Fitting a helical minibinder to a transposase DDE domain

The site on this target, a transposase IS204/IS1001/IS1096/IS1165 DDE domain-containing protein, mixed greasy side chains with charged and polar ones. A binder had to cover the former without leaving the latter stripped of water and unpaired. All structures and binding outcomes here came from computation, not experiment.

Target sequence: MAVQRHLRQYRTGRGHAPDPGPKPPSVREVTSWIMTHPEHLRDEDAGKLHRLRERDPELDRLTLHVRKFAVMMTARHGDRLEDWIAEVERDSFAPLAGFARNLRRDFDAVRNGLSLPHSSGAVEGTINRLKMLKRQMFGRATLDLLRKRVLLAR

Starting binder, 69 residues in three helices: MEEKVRKLKEELLEIFRNSGDDYEERMEEFLKENVKKAEEAGDYETAEEMSRYGVTFIFIIFIVDPILS

Backbone model:
Amino acid sequence: MAVQRHLRQYRTGRGHAPDPGPKPPSVREVTSWIMTHPEHLRDEDAGKLHRLRERDPELDRLTLHVRKFAVMMTARHGDRLEDWIAEVERDSFAPLAGFARNLRRDFDAVRNGLSLPHSSGAVEGTINRLKMLKRQMFGRATLDLLRKRVLLAR
Amino acid sequence: MEEKVRKLKEELLEIFRNSGDDYEERMEEFLKENVKKAEEAGDYETAEEMSRYGVTFIFIIFIVDPILS
């Protein structure tokens, strides 16, 4: 919700004007654009994402970190997980900082789960581990605080 | 090879976009089902790639959705 309001304001550029025509992309649309490899993103969607990133430095930084993580996993290089964590920490990127810190504490388990060949049973175990990390970092109270930081950093 | 992974990612994103609060469970079930199906067909290379990419995608969505929501 917070980012959707932020994106809507940013998209219109005239958030103070009473233009009922603004149709901001949804949070899930933007997330799906970020998750789509740039070579496979429709030209229309790529243009929309590009304009959002130009106007919102935090979205731009989020996109960079997320895409680097995805490339690392595509290359099957879980040994680069530490470098990704360090980059997020060096960037002082508040939306991911707590997550990166929690990931470092479970570093070996996550790295091994991401690097080794998997069976269908290993998929379930790895996802359960990632859910635990999400809860440790994004518990209800923690999630509410993170939302406020994103809103205030506009 | 890359086409299979791309289709997996697109289907996971469709589940994410079209689901309510149960998207985590639906994405997990889709991934487990498809990895198991590939294993049963003897396509262990596809099963390994699907599990790795799908877990990565679900993981990233778990991070990104709370931040953007």
């Amino acid at each position: 919700m917070a980012v959707q309001r932020h994106l809507r304001q940013y998209r219109t550029g005239r958030g103070h004007a009473p233009d009922p025509g603004p149709k901001p992309p949804s949070v899930r649309e933007v997330t799906s654009w970020i998750m789509t490899h740039p070579e496979h993103l429709r030209d229309e969607d790529a243009g929309k994402l590009h304009r959002l990133r130009e106007r919102d430095p935090e979205l731009d930084r989020l996109t960079l970190h997320v895409r680097k993580f995805a490339v690392m996993m595509t290359a099957r290089h879980g040994d680069r997980l530490e470098d990704w964590i360090a980059e997020v920490e060096r960037d002082s990127f508040a939306p991911l900082a707590g997550f990166a810190r929690n990931l470092r504490r479970d570093f070996d388990a996550v790295r091994n789960g991401l690097s080794l060949p998997h069976s269908s049973g290993a998929v379930e175990g790895t996802i359960n581990r990632l859910k635990m990390l999400k809860r440790q970092m994004f518990g209800r109270a923690t999630l509410d605080l993170l939302r406020k930081r994103v809103l205030l950093a506009r | 090879m890359e086409e299979k992974v791309r289709k997996l990612k697109e289907e996971l994103l469709e589940i994410f976009r079209n689901s309510g609060d149960d998207y985590e469970e639906r994405m997990e079930e889709f991934l487990k089902e498809n990895v198991k199906k590939a294993e049963e067909a003897g396509d262990y290379e596809t099963a390994e790639e699907m599990s790795r990419y799908g877990v990565t995608f679900i993981f990233i969505i778990f991070i990104v959705d709370p931040i953007l929501s």

The starting binder was the first working design, and each mutant was built on and compared with the working design of its day. Residues belong to the binder unless labelled as the target's.

1. The first mutant combined R17Y, V64A and S69P. R17 had rested on target S32, V64 had touched target T31 and V66, and S69 had grazed target V27. Predicted affinity decreased sharply, and the set was dropped. No reliable complex emerged, but alanine may have left a gap where valine had been.

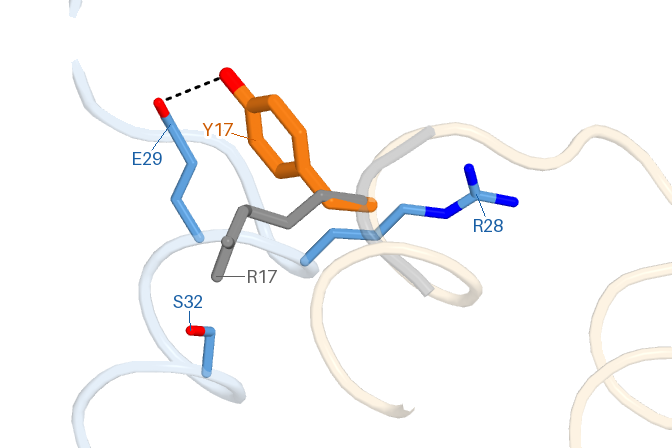
R17Y near target R28, E29 and S32, with the old side chain gray, the new one orange and target residues blue. Only one of the repeated predictions is pictured each time, with dashes for its possible hydrogen bonds; the discussion ignores those that don't recur across predictions.

2. L13F, K36Q and I67M replaced a leucine against target S32, a lysine skimming target S120, and an isoleucine among target L62, P95 and L96. Together they were predicted to be deleterious and were discarded. The binding geometry was uncertain; phenylalanine or methionine may have suited spaces shaped for branched aliphatic groups poorly.

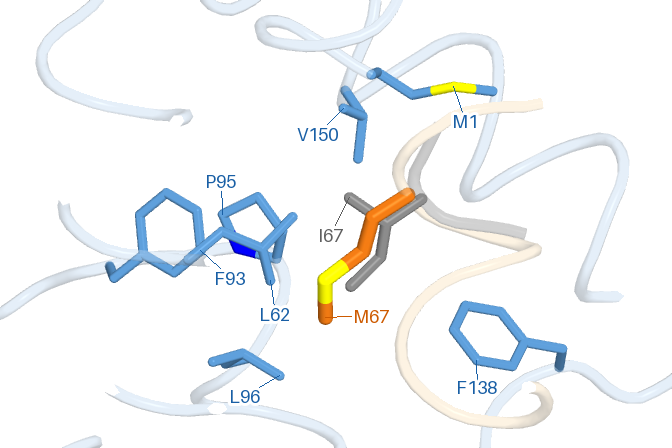
I67M beside target L62, P95, L96 and F138.

3. K9R and E49L changed residues with no steady partner, while L13I altered the contact with target S32. This mutant was predicted to be neutral and was not adopted. R9 hydrogen-bonded to the backbone of target M35, I13 met target S32, M35 and T36, and L49 stayed unengaged. Added contacts evidently did not guarantee a gain.

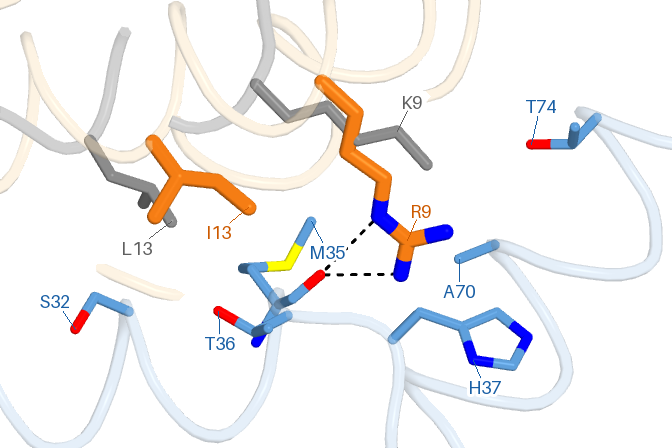
L13I and K9R near target S32, M35, T36 and H37.

4. F59N was paired with I67M. F59 had lain against target F69, F99 and L130, and I67 against target L62, P95 and L96. A large decrease in predicted affinity ruled the pair out. No dependable pose was found, though an amide in such nonpolar surroundings would probably lose its water without compensation.

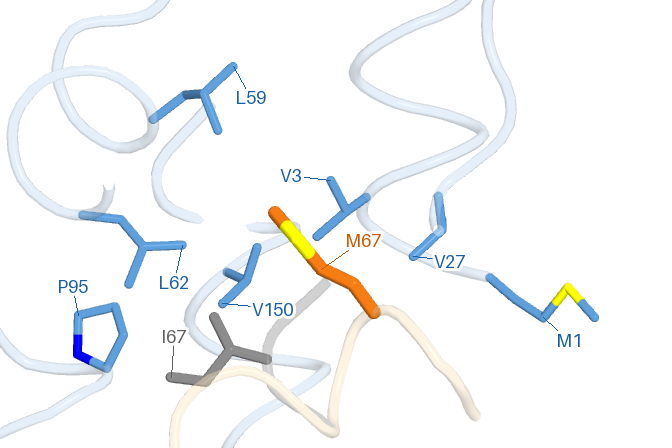
I67M laid onto the earlier design's pose, near target L62 and P95.

5. I63Y and I67D replaced the isoleucines touching target F99 and the target L62, P95 and L96 cluster, respectively. The pair was expected to hurt and was set aside. The model could not place this mutant with confidence. Burying a carboxylate among leucines is costly, and tyrosine may also have been too bulky.

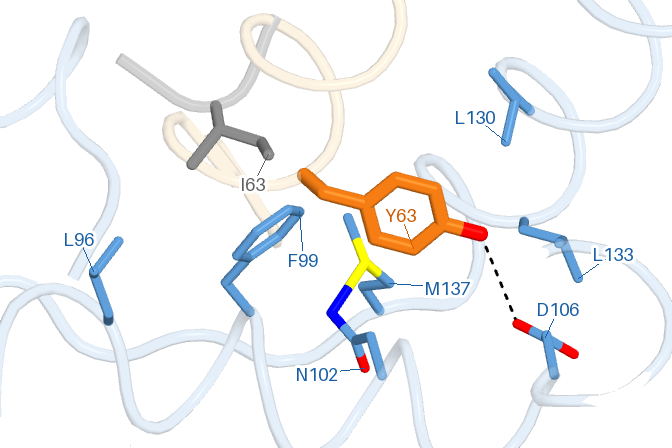
I63Y near target L96, F99, L130 and M137.

6. Next came F16L, T56S and P66E. F16 had touched target R28 and T31, T56 target M73, and P66 target F138. Predicted affinity increased, and this became the working design. L16 kept a backbone hydrogen bond to target R28 and added target S32, S56 loosened its contact, and E66 stayed against target F138. Removing proline may have steadied helix 3, although no substitution was tested alone.

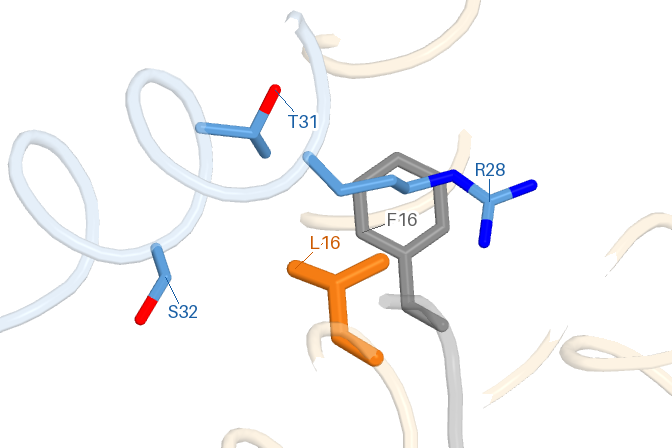
F16L beside target R28, T31 and S32.

7. In the updated complex, L13 lay against target M35 and T36, and K36 against target S120. L13A with K36R was predicted to be strongly deleterious and was rejected. No trustworthy pose resulted. Since isoleucine had been tolerated at 13, whereas phenylalanine and alanine appeared in weaker mutants, a medium-sized side chain seemed to fit best.

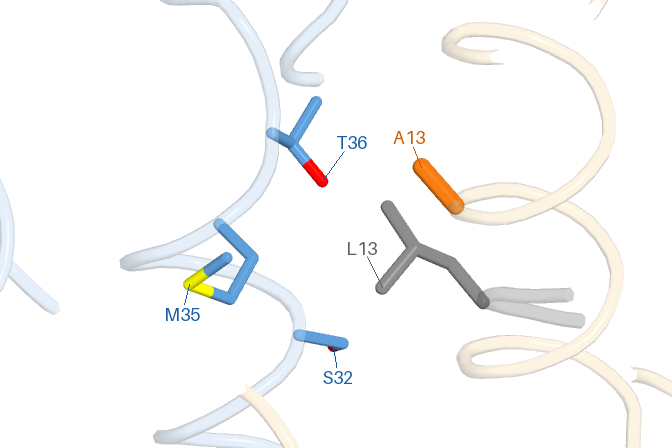
L13A near target S32, M35 and T36.

8. F59L and L68Y exchanged aromatic and aliphatic character. F59 had contacted target L114 and L130, while L68 had nestled among target V3, L7, V30, T31 and L62. Predicted affinity fell steeply, so neither was kept. The complex was poorly defined; leucine may have underfilled one pocket while tyrosine crowded the other.

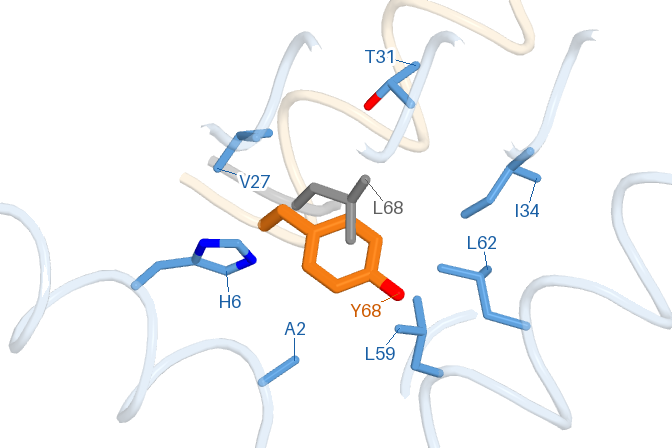
L68Y near target V27, T31, I34 and L62.

9. This mutant carried L16A, E24R and E48S. L16 had covered target R28, T31 and S32, E24 had formed a salt bridge with target K134, and E48 had lacked a stable partner. The set was expected to hurt badly and was dropped. A16 only brushed target R28, R24 put a positive charge beside target K134, and S48 grazed target P117 and H118. Lost packing and charge repulsion were both plausible causes.

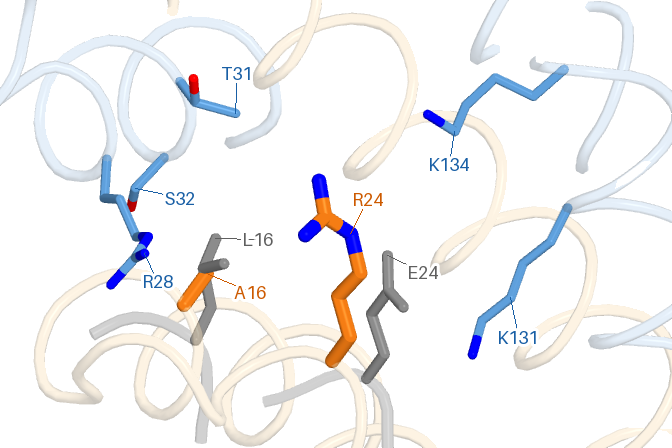
L16A and E24R near target R28, T31, S32, K131 and K134.

10. S56T restored threonine where serine had skimmed target M73, and F62M replaced a ring lying on target I127 and K131. Predicted affinity was essentially unchanged, and the working design stood. T56 regained its contact with target M73, while M62 retained only target K131. Either both positions were tolerant or small effects cancelled.

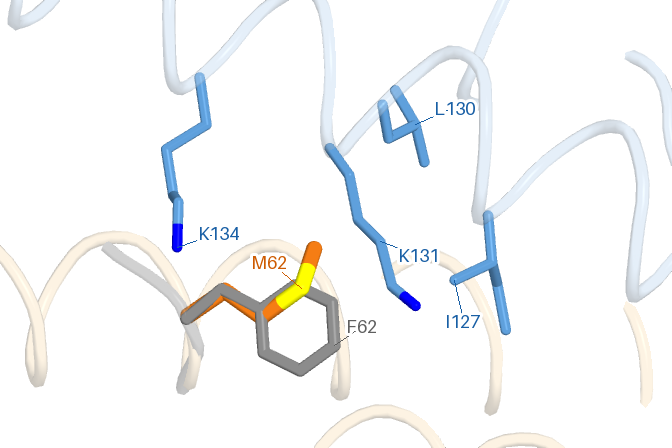
F62M near target I127, K131 and K134.

11. E10L, R17K and I60M were tested together. E10 had made no lasting contact, R17 had hydrogen-bonded to target S32, and I60 had touched target M35, F69, A70 and M73. The combination was predicted to be neutral and was not retained. L10 remained free, K17 lost the hydrogen bond, and M60 reached target V66 and W84 while leaving A70 and M73. Methionine seemed to trade one set of nonpolar neighbours for another.

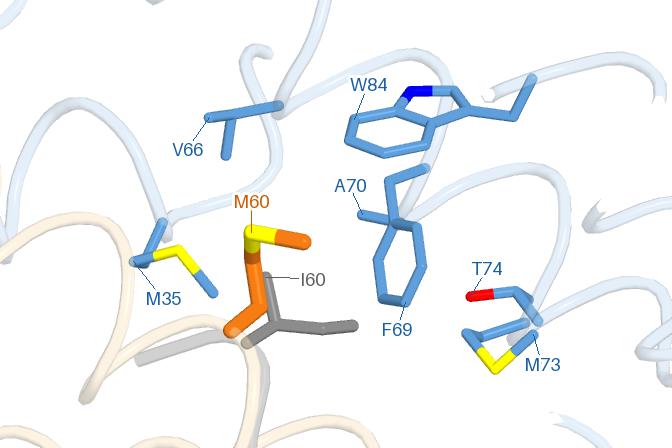
I60M among target M35, V66, F69 and W84.

12. Y53R and E66D changed residues resting on target T74 and F138, respectively, and L68I changed the leucine among target V3, L7, V30, T31 and L62. They were expected to make little difference and were not carried forward. R53 still touched target T74, D66 paired with target K134, and I68 met only target V27 and L62. The new salt bridge may have offset reduced packing.

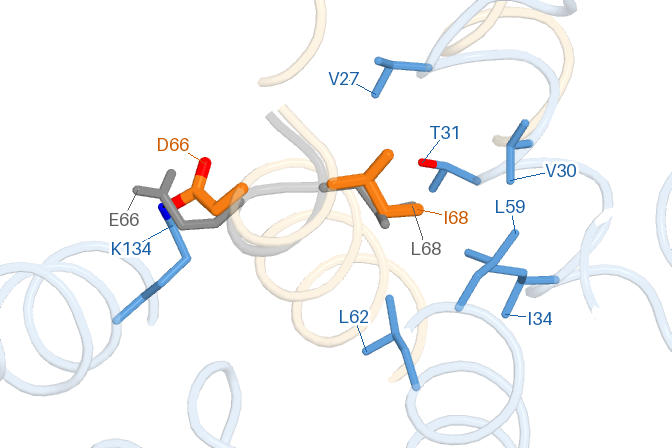
L68I and E66D near target V27, L62 and K134.

13. L16M, E28D and E48Q were all conservative substitutions. L16 had lain on target R28, T31 and S32, E28 had touched target E124 and I127 and paired with target K131, and E48 had been free. Predicted affinity decreased, and the mutant was discarded. M16 kept its backbone bond to target R28 but lost the packing there, D28 kept the salt bridge, and Q48 reached target H118. Poorer fit at 16 was possible, but the contacts offered no clear explanation.

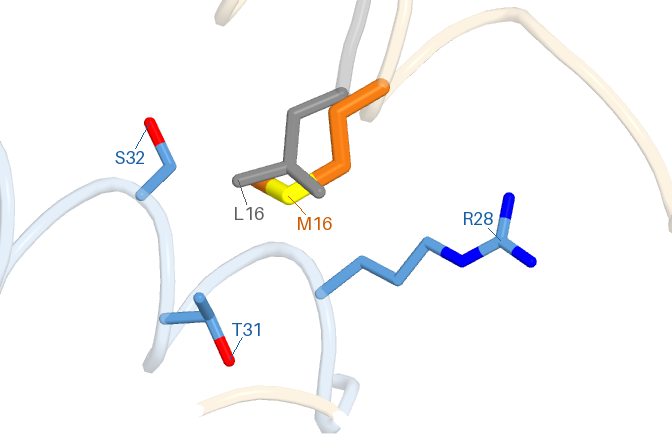
L16M beside target R28, T31 and S32.

14. E48D, I63T and L68F replaced an unpartnered glutamate, an isoleucine against target F99 and F138, and the leucine in the pocket by target V30 and L62. The result, a large drop in predicted affinity, left the working design in place. No convincing pose was obtained. Both aromatics tried at 68 had now appeared in much weaker mutants, suggesting limited room, and threonine would have made 63 more polar.

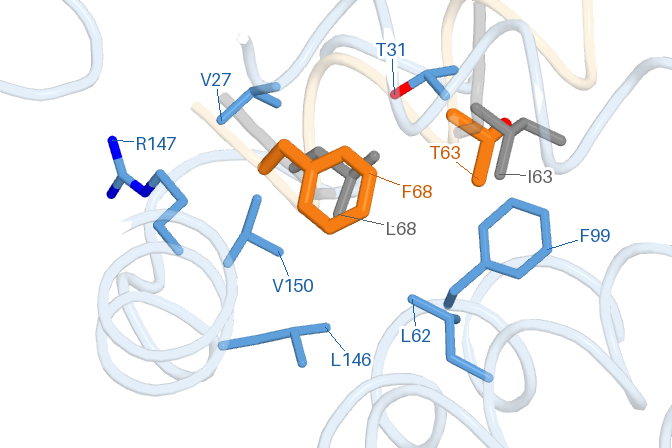
L68F and I63T near target V27, T31, L62 and F99.

15. L16I, Y23H and E24M altered two residues in contact with target R28, along with the glutamate paired with target K134. This set was predicted to be highly deleterious and was abandoned. Its placement was unreliable. Methionine could not form the salt bridge, and isoleucine, branched nearer the backbone, may have fitted less well than leucine.

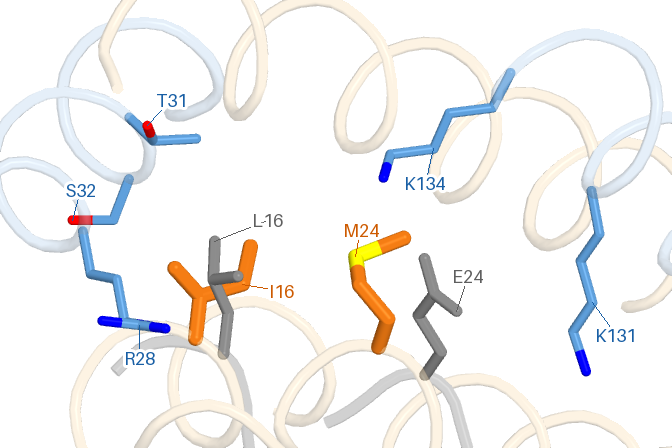
L16I and E24M near target R28, T31, K131 and K134.

16. F59W enlarged the ring touching target L114 and L130, and D65V removed a salt bridge to target R28. The pair was predicted to be beneficial and entered the working design. W59 contacted target F99, V110, L130 and M137 and hydrogen-bonded to the backbone of target L130, while V65 settled against target T31. Tryptophan probably filled the pocket better and satisfied a backbone carbonyl, consistent with the poor showing of mutants carrying asparagine or leucine there. V65 may also have contributed.

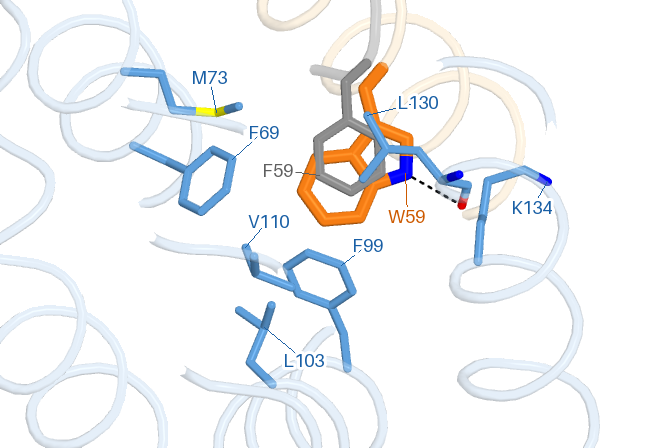
F59W among target F99, V110 and L130.

17. V35Q, F57T and V65S put polar groups in place of nonpolar ones that had touched target S120, M35 and T31, respectively. Predicted affinity decreased greatly, and none was kept. Q35 still met target S120, T57 hardly reached target M35, and S65 hydrogen-bonded to target T31, while E39 lost a hydrogen bond to target S120. The new polar contacts apparently could not repay the lost nonpolar burial.

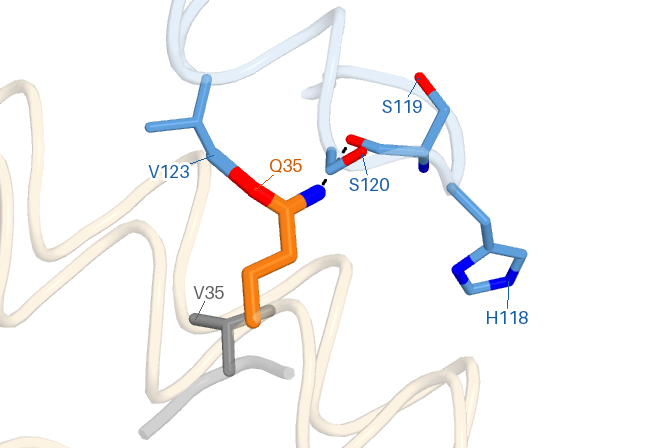
V35Q near target S119, S120 and V123.

18. Y53I replaced the tyrosine on target T74, and I67L the isoleucine against target L62, L96 and F138. These were expected to help and were adopted. I53 only grazed target M73 and T74, whereas L67 touched target P95, L96 and F138 and made a backbone hydrogen bond to target Q4. Leucine may have suited this helix end better than isoleucine, methionine or aspartate, though Y53I could not be discounted.

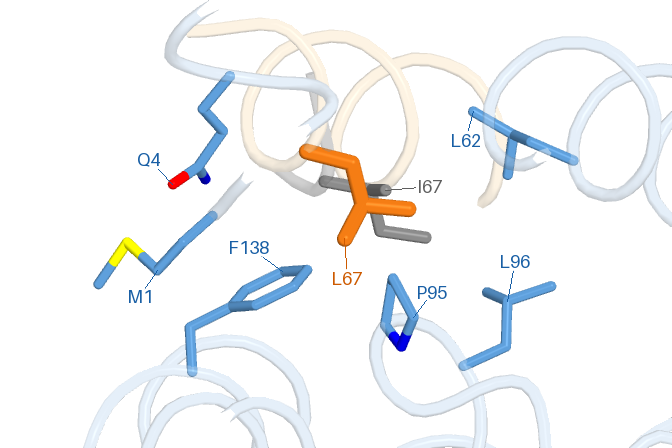
I67L near target Q4, P95, L96 and F138.

19. V55I, I60M and I61T all lay in helix 3. V55 had touched target I127, I60 target M35 and F69, and I61 target M35. Predicted affinity rose, and all three were retained. I55 spread across target H118, V123, T126 and I127, M60 added target V66 and W84, and T61 stayed on target M35. Because I60M had earlier appeared in a neutral mutant, the extra carbon at 55 was an attractive explanation, but the backgrounds differed.

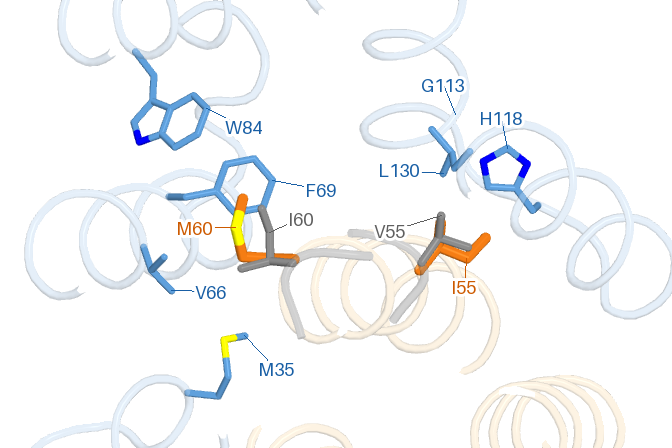
I60M and V55I near target F69, W84 and H118.

Mutant 19 was the best design overall, with a confidently modelled interface and predicted affinity far above the starting binder's. It carried F16L, Y53I, V55I, T56S, F59W, I60M, I61T, D65V, P66E and I67L.

Final sequence: MEEKVRKLKEELLEILRNSGDDYEERMEEFLKENVKKAEEAGDYETAEEMSRIGISFIWMTFIVVELLS

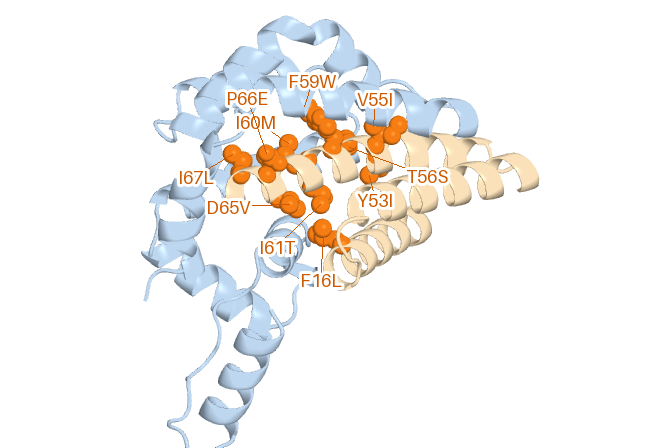
The final complex, with the target pale blue, the binder pale orange and side chains that differ from the start as orange spheres.

The predictions favored a largely nonpolar helix 3 as the core of the interface. That meant tryptophan at 59 for the pocket around target F99 and L130, isoleucine at 55 by target V123 and I127, and phenylalanine at 57 with methionine or isoleucine at 60 by target M35. Aliphatic side chains suited 63, 64, 65, 67 and 68, particularly leucine at 67. On helix 1, the models preferred leucine or isoleucine at 13 and leucine at 16, against the target stretch from R28 to M35. On helix 2, they supported keeping E24 and E28 near target K131 and K134, and E39 at target S120.

The predictions disfavored polar or undersized replacements at these nonpolar contacts, aromatics at 13 and 68, and loss or reversal of the charge at 24, although threonine was accommodated at 61. Because substitutions always came in groups, each of these preferences remained an inference.